Client: The target is a thioredoxin-dependent peroxiredoxin from Deinococcus.

Target sequence: MSLRSGQAAPLFEARSDDGRRVALRELRGEWVALFFFSGALTPAGRLEAQQFEAVQRDFQQLGAQVIGVSSDTEASQALLRQTCQLSFPLLPDAQRRIGKAYGVLGGALGLLGFNQRRTFLIDPAGRVAYVWRGVKPNRHAAEVLCELSRQQGQAGPRSQQISHGPV

Starting minibinder: SEEEEEEAFNKYVDKNYSGSEQRKLKALFKLKRKLDRIADELHHHAHHHHHHHHHHLRKLIKEFREVLREFVDMYLEVEDILE

Predicted complex (target, then binder):
Amino acid sequence: MSLRSGQAAPLFEARSDDGRRVALRELRGEWVALFFFSGALTPAGRLEAQQFEAVQRDFQQLGAQVIGVSSDTEASQALLRQTCQLSFPLLPDAQRRIGKAYGVLGGALGLLGFNQRRTFLIDPAGRVAYVWRGVKPNRHAAEVLCELSRQQGQAGPRSQQISHGPV
Amino acid sequence: SEEEEEEAFNKYVDKNYSGSEQRKLKALFKLKRKLDRIADELHHHAHHHHHHHHHHLRKLIKEFREVLREFVDMYLEVEDILE
Repeated sequence: MSLRSGQAAPLFEARSDDGRRVALRELRGEWVALFFFSGALTPAGRLEAQQFEAVQRDFQQLGAQVIGVSSDTEASQALLRQTCQLSFPLLPDAQRRIGKAYGVLGGALGLLGFNQRRTFLIDPAGRVAYVWRGVKPNRHAAEVLCELSRQQGQAGPRSQQISHGPV
Repeated sequence: SEEEEEEAFNKYVDKNYSGSEQRKLKALFKLKRKLDRIADELHHHAHHHHHHHHHHLRKLIKEFREVLREFVDMYLEVEDILE
């Protein structure tokens, strides 16, 4: 069963690789870009994490928290953080409870202890606003940022005050 | 357990892949396990406030880099069939 837009995002509470406590319930009022990457030591995982770091400030300016999840232990995620100088939380989901709840386990990747690459955009009410599957790490963080901006424009009550509006 | 995980992986691979692919995927599994163990050992050294096991730490870092290279090489060989 795939988690879809409009559904409540499964709750989780975990300690990041660098000791920060992250609880989804406590992130109400903020947007969350929750990305599941294949693994801390995989080339795709490294590239995806670097791409999110490159635009981390843009997410912060839009009121969004970036959080990465893999089935790695704290040790492997700490190495990723150190080598890529990451600033956002990485959640070591070694018991795969978060991955199971979000439906990112399965296939050969799942049996290797890697996640399927998926990203969930979660709105301030704790609902899934958008889901990406088949993620290509190279441009993905920019795609998420673009969608976040689009979602916030849809939720904004103020009409565009453009002098040349349609009619 | 680790043994149960390896058996489940081997069964899945035997069922879903060819002989050449099977060998590569099983090698990748073993490389990942070894890499995870070395990463845990490196992490343990960082947390104990031990100083001055320079030769052991240097040896461990060298092993990590070698295993990581092998892992990445194998991962890239099978990346398309993992996806």

Consultant: Every structure and outcome here comes from computer prediction, with nothing measured in a lab.

Client: What does L35P/A39W/F71Y do to the starting binder?

Consultant: It ranks far worse, and no reliable binding pose emerges. Originally, the binder's Leu35 in helix 2 rests on target Leu41, Ala39 grazes target Ala75, Ser76 and Leu79, and Phe71 in helix 3 lies against target Thr42 and Phe114. Proline may disrupt helix 2 and tryptophan may be too bulky, but the effects cannot be separated.

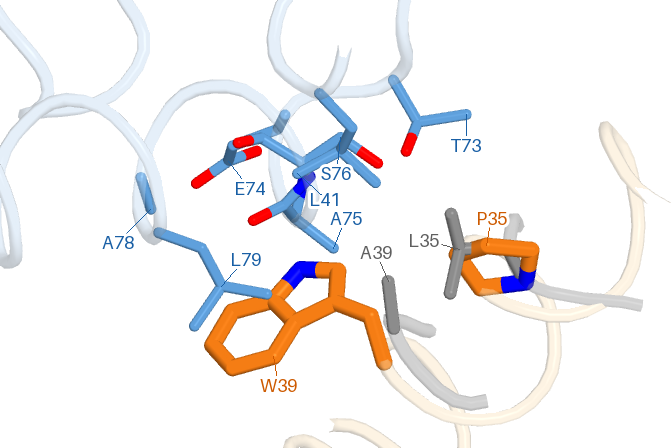
A39W and L35P laid onto the starting pose near target Leu41, Ala75 and Leu79, with old side chains gray, new ones orange and target residues blue. Each close-up shows one of several predicted models, with close polar atoms joined by dashes; the text follows the consensus of the predictions, so the two can differ.

Client: What about A8D/L76Y?

Consultant: This candidate scores below the starting design. In helix 1, Asp8 only brushes target Leu111, as alanine does. In helix 3, Tyr76 rests against target Pro43, which leucine hardly reaches. That added contact does not explain the decline.

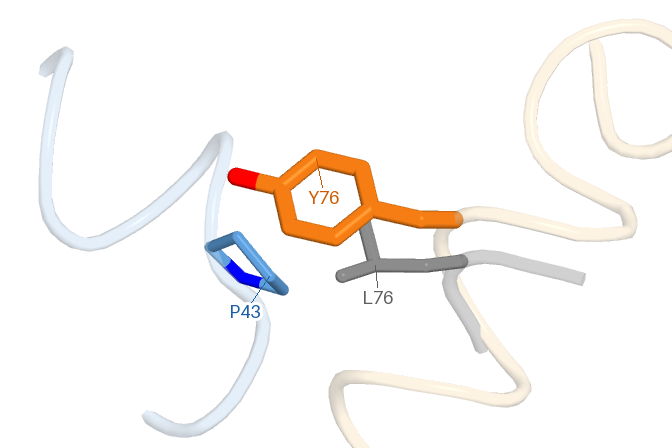
L76Y beside target Pro43.

Client: How does A39I/H43Y/H56Y fare?

Consultant: Predicted affinity rises, making it the best design so far. In helix 2, Ile39 nestles against target Leu41 and Ala75, where alanine offers little. Tyr43 keeps histidine's contact with target Ala75 and adds a hydrogen bond to target Glu74. Position 56 in helix 3 has no lasting contact either way. Elsewhere, binder Phe71 reaches target Leu41, and binder Asp36 no longer sits close to the like-charged target Asp72. Fuller packing and the new bond probably help, though no single mutation can take the credit.

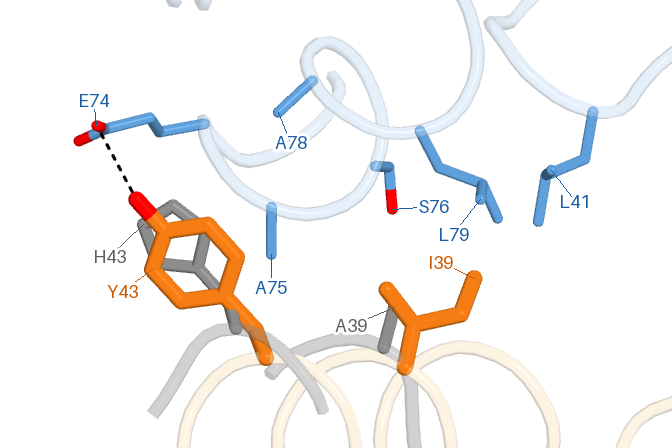
H43Y and A39I near target Leu41, Glu74 and Ala75.

Client: With those in place, what happens with A8Q/K32F/E79D?

Consultant: It ranks worse. The binder's Lys32, in helix 2, lies on target Leu112 and Phe114 and hydrogen bonds to the Leu112 backbone. Phenylalanine has no side-chain donor and keeps only the Phe114 contact. Binder Tyr43 also loses its hydrogen bond, and binder Leu82 leaves target Ala108 and Leu112. These losses seem to outweigh Gln8 settling on target Leu111 and Asp79, in helix 3, forming a salt bridge with target Arg117.

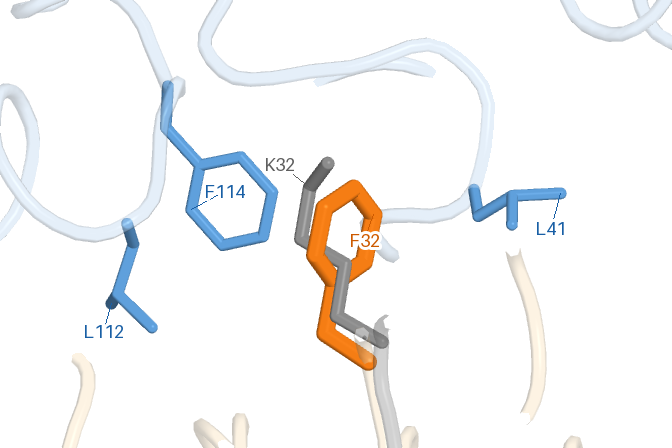
K32F near target Leu41, Leu112 and Phe114.

Client: And E21D/D36T/L82I?

Consultant: This scores above the best design so far and replaces it. At the end of helix 3, Ile82 retains leucine's contacts with target Ala108, Leu109 and Leu112 and adds Phe114, so its branching may suit that hydrophobic patch. In helix 2, Thr36 only skims the target but removes a negative charge, while position 21 has no steady contact before or after. Their separate contributions are unknown.

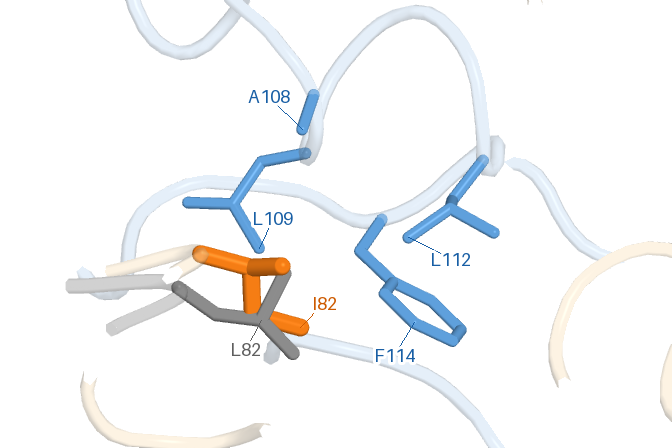
L82I among target Ala108, Leu109, Leu112 and Phe114.

Client: What does F29T do on its own?

Consultant: Predicted affinity falls. Both residues touch target Leu112 from helix 2, so no lost partner accounts for it. Threonine is smaller, more polar and less suited to a helix, and may cover that leucine less well. Phe29 stays.

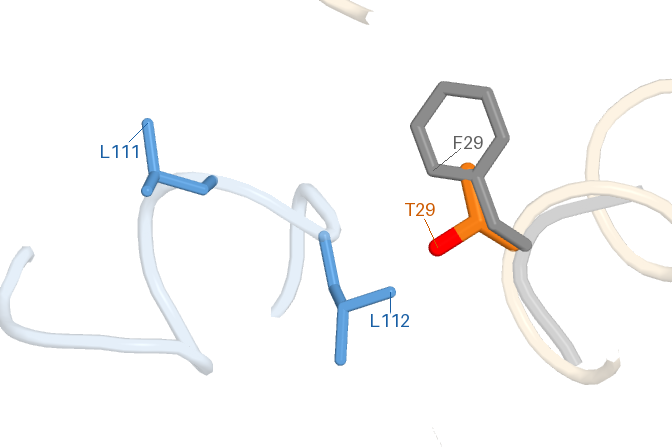
F29T near target Leu111 and Leu112.

Client: How about E83T?

Consultant: The ranking is about level, so Glu83 is retained. This terminal binder residue forms a salt bridge with target Arg117, whereas threonine finds no steady partner. The bridge apparently adds little, perhaps because charge pairs at a flexible chain end compete with water.

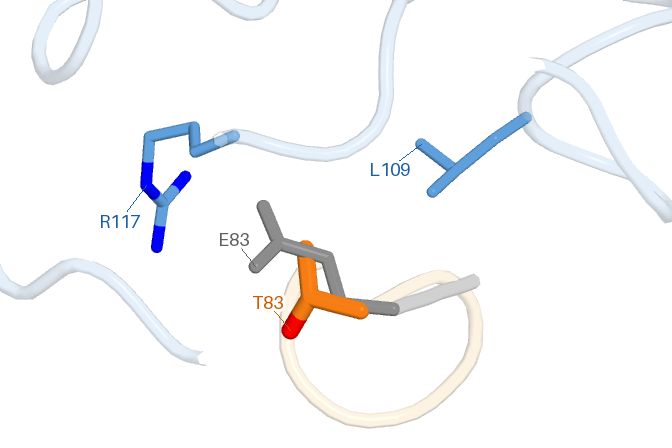
E83T near target Leu109 and Arg117.

Client: What comes of K32W/D40N?

Consultant: It scores far below the best design so far. Trp32 preserves lysine's contacts, including the hydrogen bond to the target's Leu112 backbone, and adds target Leu41. However, binder Leu28 loses target Leu112, and binder Ile82 loses both Leu112 and Phe114, suggesting that the large ring displaces its neighbours. Further along helix 2, Asn40 gives up aspartate's faint contact with target Thr73 and Ala75, and may share the blame.

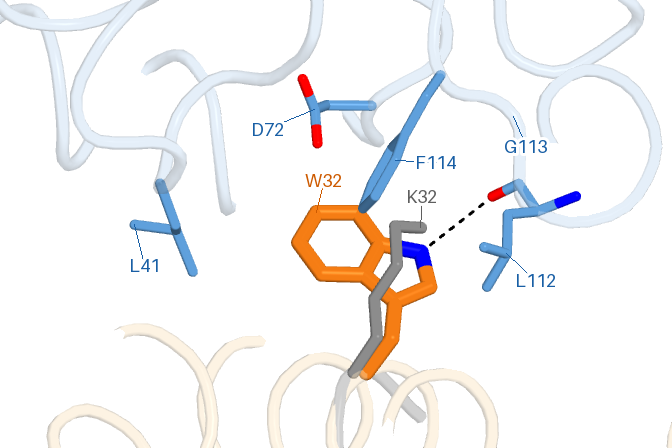
K32W near target Leu41, Leu112 and Phe114.

Client: And F9L?

Consultant: It ranks better and is carried forward. Leu9 in helix 1 meets target Leu111 and Leu112, just as phenylalanine does. Meanwhile, binder Lys32 trades its backbone hydrogen bond for contact with target Gly113. The gain belongs to this mutation, but the contacts leave the reason unclear. A smaller hydrophobic side chain may simply fit the two leucines more comfortably.

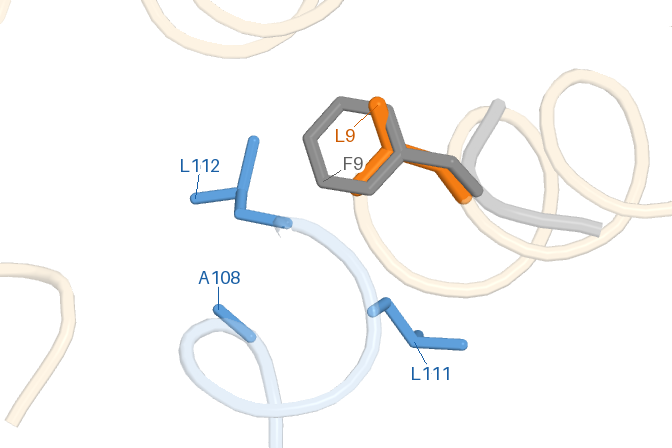
F9L near target Ala108, Leu111 and Leu112.

Client: What is the result of A8P/I39A?

Consultant: Predicted affinity falls sharply. The binder's Ile39 now covers target Leu41, Ala75 and Leu79, and alanine is too short to do more than graze that surface. Pro8 remains marginal to target Leu111 but could distort helix 1. Binder Leu28 and Ile82 also lose hold of target Leu112 and Ala108, respectively. Either mutation could be responsible.

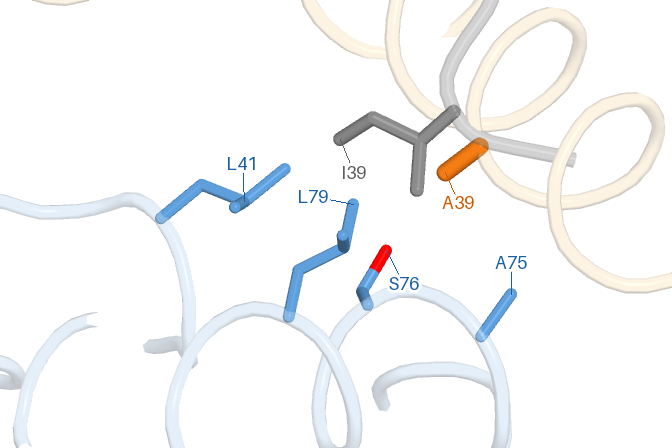
I39A near target Leu41, Ala75, Ser76 and Leu79.

Client: How does L35N/I39V/Y43L compare?

Consultant: It ranks far worse. Asn35 still touches target Leu41, but puts a polar amide against a hydrophobic side chain. The shorter Val39 keeps target Ala75 and Leu79 while losing Leu41. Leu43 keeps Ala75, but loses tyrosine's contact with target Ala78 and its hydrogen bond to Glu74. Together they probably weaken helix 2's grip.

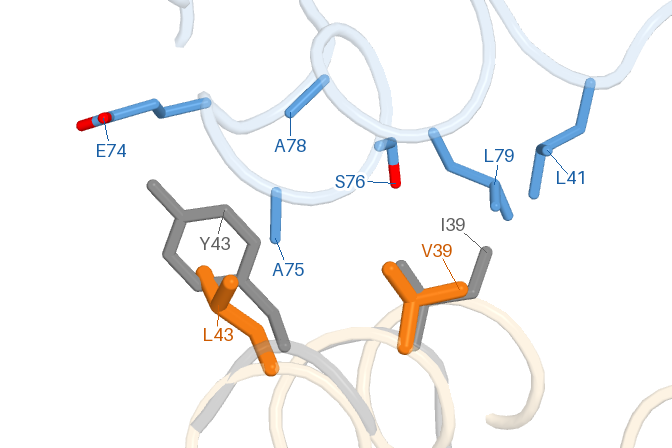
I39V and Y43L near target Leu41, Glu74, Ala75, Ala78 and Leu79.

Client: What about A8K/A27K?

Consultant: Predicted affinity is essentially unchanged, and neither mutation is kept. Like alanine, Lys8 scarcely reaches target Leu111, and position 27 in helix 2 makes no lasting contact in either form. Both sites probably leave room for lysine to face water.

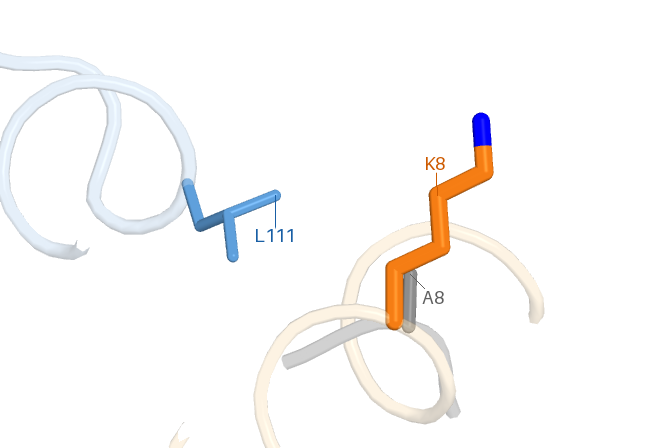
A8K beside target Leu111.

Client: And L68A/E79W/I82N in helix 3?

Consultant: That scores far below the best design so far. Asn82 holds only target Leu109, giving up isoleucine's contacts with Ala108, Leu112 and Phe114. Trp79 lies against target Ala44 and Arg117, replacing the salt bridge that Glu79 makes with that arginine in the current best. Ala68 loses leucine's light touch on target Leu41, and binder Leu76 leaves target Pro43. A polar residue on the hydrophobic patch is a plausible cause, though it is not isolated.

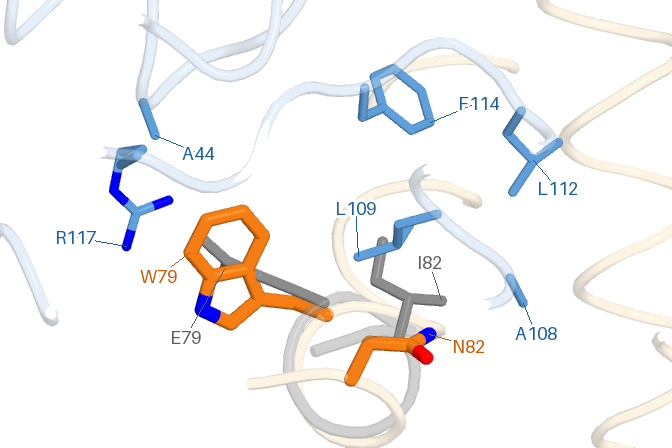
I82N and E79W near target Ala44, Leu109, Leu112, Phe114 and Arg117.

Client: What happens with K32Y/D40T/Y75I?

Consultant: There is a large fall in predicted affinity. The binder's Tyr75, in helix 3, spans target Thr42, Pro43 and Phe114, while isoleucine reaches only Phe114. Tyr32 leaves lysine's partners, target Gly113 and Phe114, for Leu41. Thr40 lacks the hydrogen bond that Asp40 now makes to target Thr73. Binder Ile82 also loses target Ala108 and Leu112, echoing the disturbance in the other candidates with a ring at position 32.

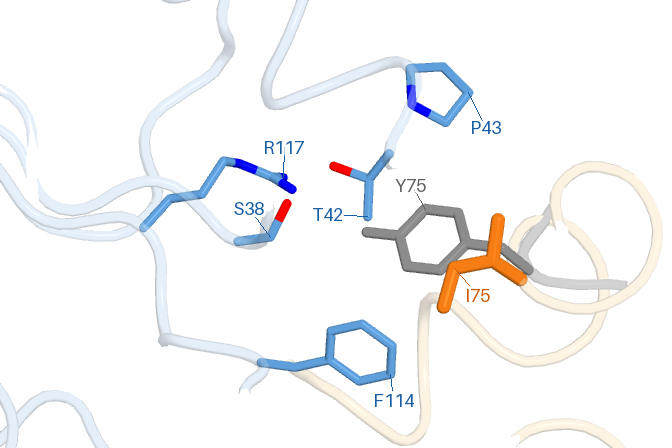
Y75I near target Thr42, Pro43 and Phe114.

Client: How does K32R/L35A do?

Consultant: It ranks better and becomes the best design so far. Arg32 keeps lysine's contacts with target Gly113 and Phe114, hydrogen bonds to the backbones of target Ser71 and Gly113, and forms a salt bridge with target Asp72. Its guanidinium group can serve several acceptors at once, which likely helps. Ala35 largely withdraws from target Leu41, as does binder Ile39, but binder Leu68 now rests there. The alanine may make room for the arginine, though neither is tested alone.

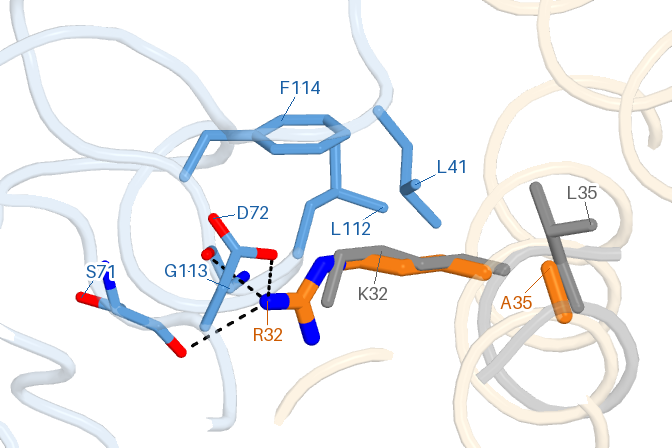
K32R and L35A near target Leu41, Ser71, Asp72, Gly113 and Phe114.

Client: What does L9E/L28E/D40Y do?

Consultant: It scores far below the best design so far, with no dependable pose to inspect. Before the change, binder Leu9 covers target Leu111 and Leu112, binder Leu28 in helix 2 covers Leu112 and Phe114, and binder Asp40 hydrogen bonds to target Thr73. Burying two negative charges against hydrophobic residues would be costly, and tyrosine may not reproduce that bond.

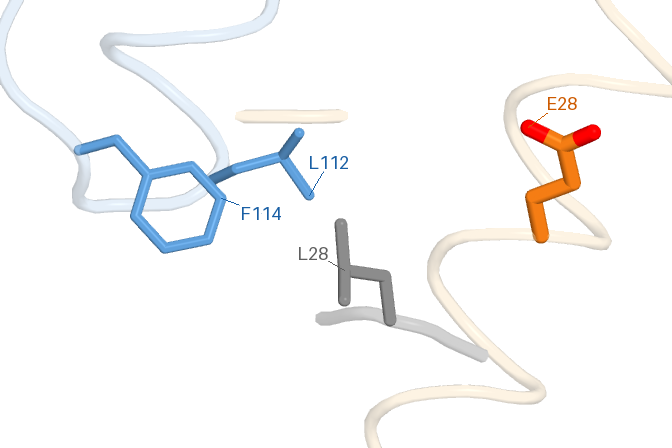
L28E laid onto the earlier design's pose near target Leu112 and Phe114.

Client: And L28K/A35P/Y75F?

Consultant: It ranks far worse, and the binder's placement is uncertain. Lys28 would bring a charge to leucine's spot on target Leu112 and Phe114. Pro35 replaces an alanine that hardly meets target Leu41, but could kink helix 2. Phe75 keeps the ring that lies on target Thr42, Pro43 and Phe114, so it seems the mildest change, although its own effect is unknown.

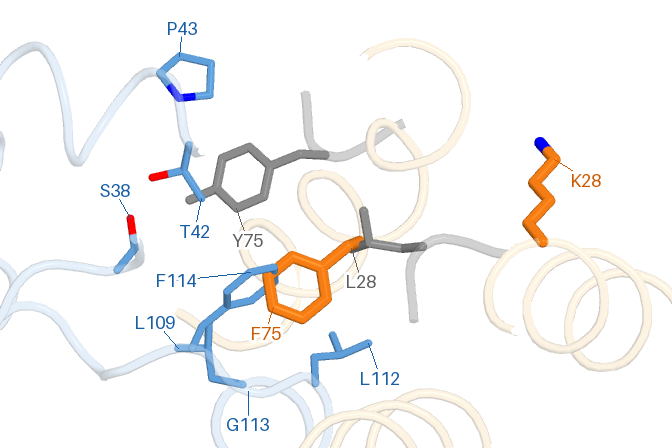
Y75F and L28K laid onto the earlier design's pose near target Thr42, Pro43, Leu112 and Phe114.

Client: Which design comes out best overall?

Consultant: The one carrying F9L/E21D/K32R/L35A/D36T/A39I/H43Y/H56Y/L82I. It ranks far better than the start, and its interface is predicted with confidence.

Final sequence: SEEEEEEALNKYVDKNYSGSDQRKLKALFKLRRKATRIIDELYHHAHHHHHHHHHYLRKLIKEFREVLREFVDMYLEVEDIIE

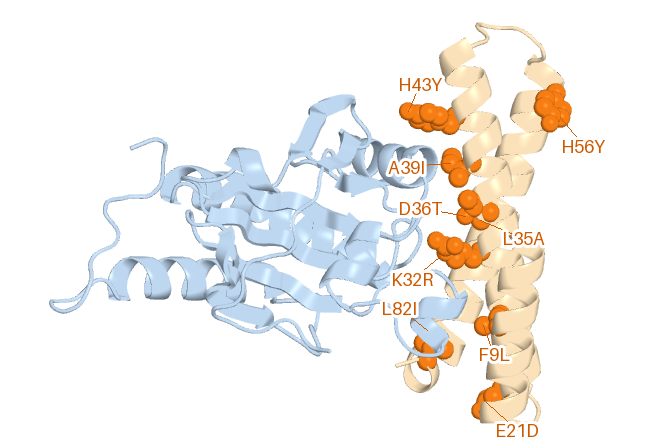
The whole final complex, with the target pale blue, the binder pale orange and side chains that differ from the start as orange spheres.

Client: What does this target want from a binder?

Consultant: The predictions favor hydrophobic cover for the target's stretch from Ala108 to Phe114, supplied by binder Leu9, Tyr12, Tyr17, Leu28, Phe29 and Ile82. Single mutations support leucine over phenylalanine at position 9, and phenylalanine over threonine at 29. Target Leu41, Thr42 and Pro43 are covered by hydrophobic and aromatic side chains from helix 3: Leu68, Phe71, Val72, Tyr75 and Leu76.

Along helix 2, the predictions favor arginine at 32, reaching target Asp72 and nearby backbone, with alanine acceptable beside it at 35. They also favor a medium-sized hydrophobic residue, isoleucine, at 39 against target Ala75 and Leu79, with Asp40 and Tyr43 hydrogen bonding to target Thr73 and Glu74. Binder positions 8 and 27 tolerate lysine, and the Glu83 salt bridge appears dispensable.

The modelled outcomes argue against proline within the helices, aromatic rings at 32, charged or polar residues at 9, 28 and 82, and smaller side chains at 39 or a non-aromatic one at 75. Those warnings rest on combined mutations, so each is tentative for any one position.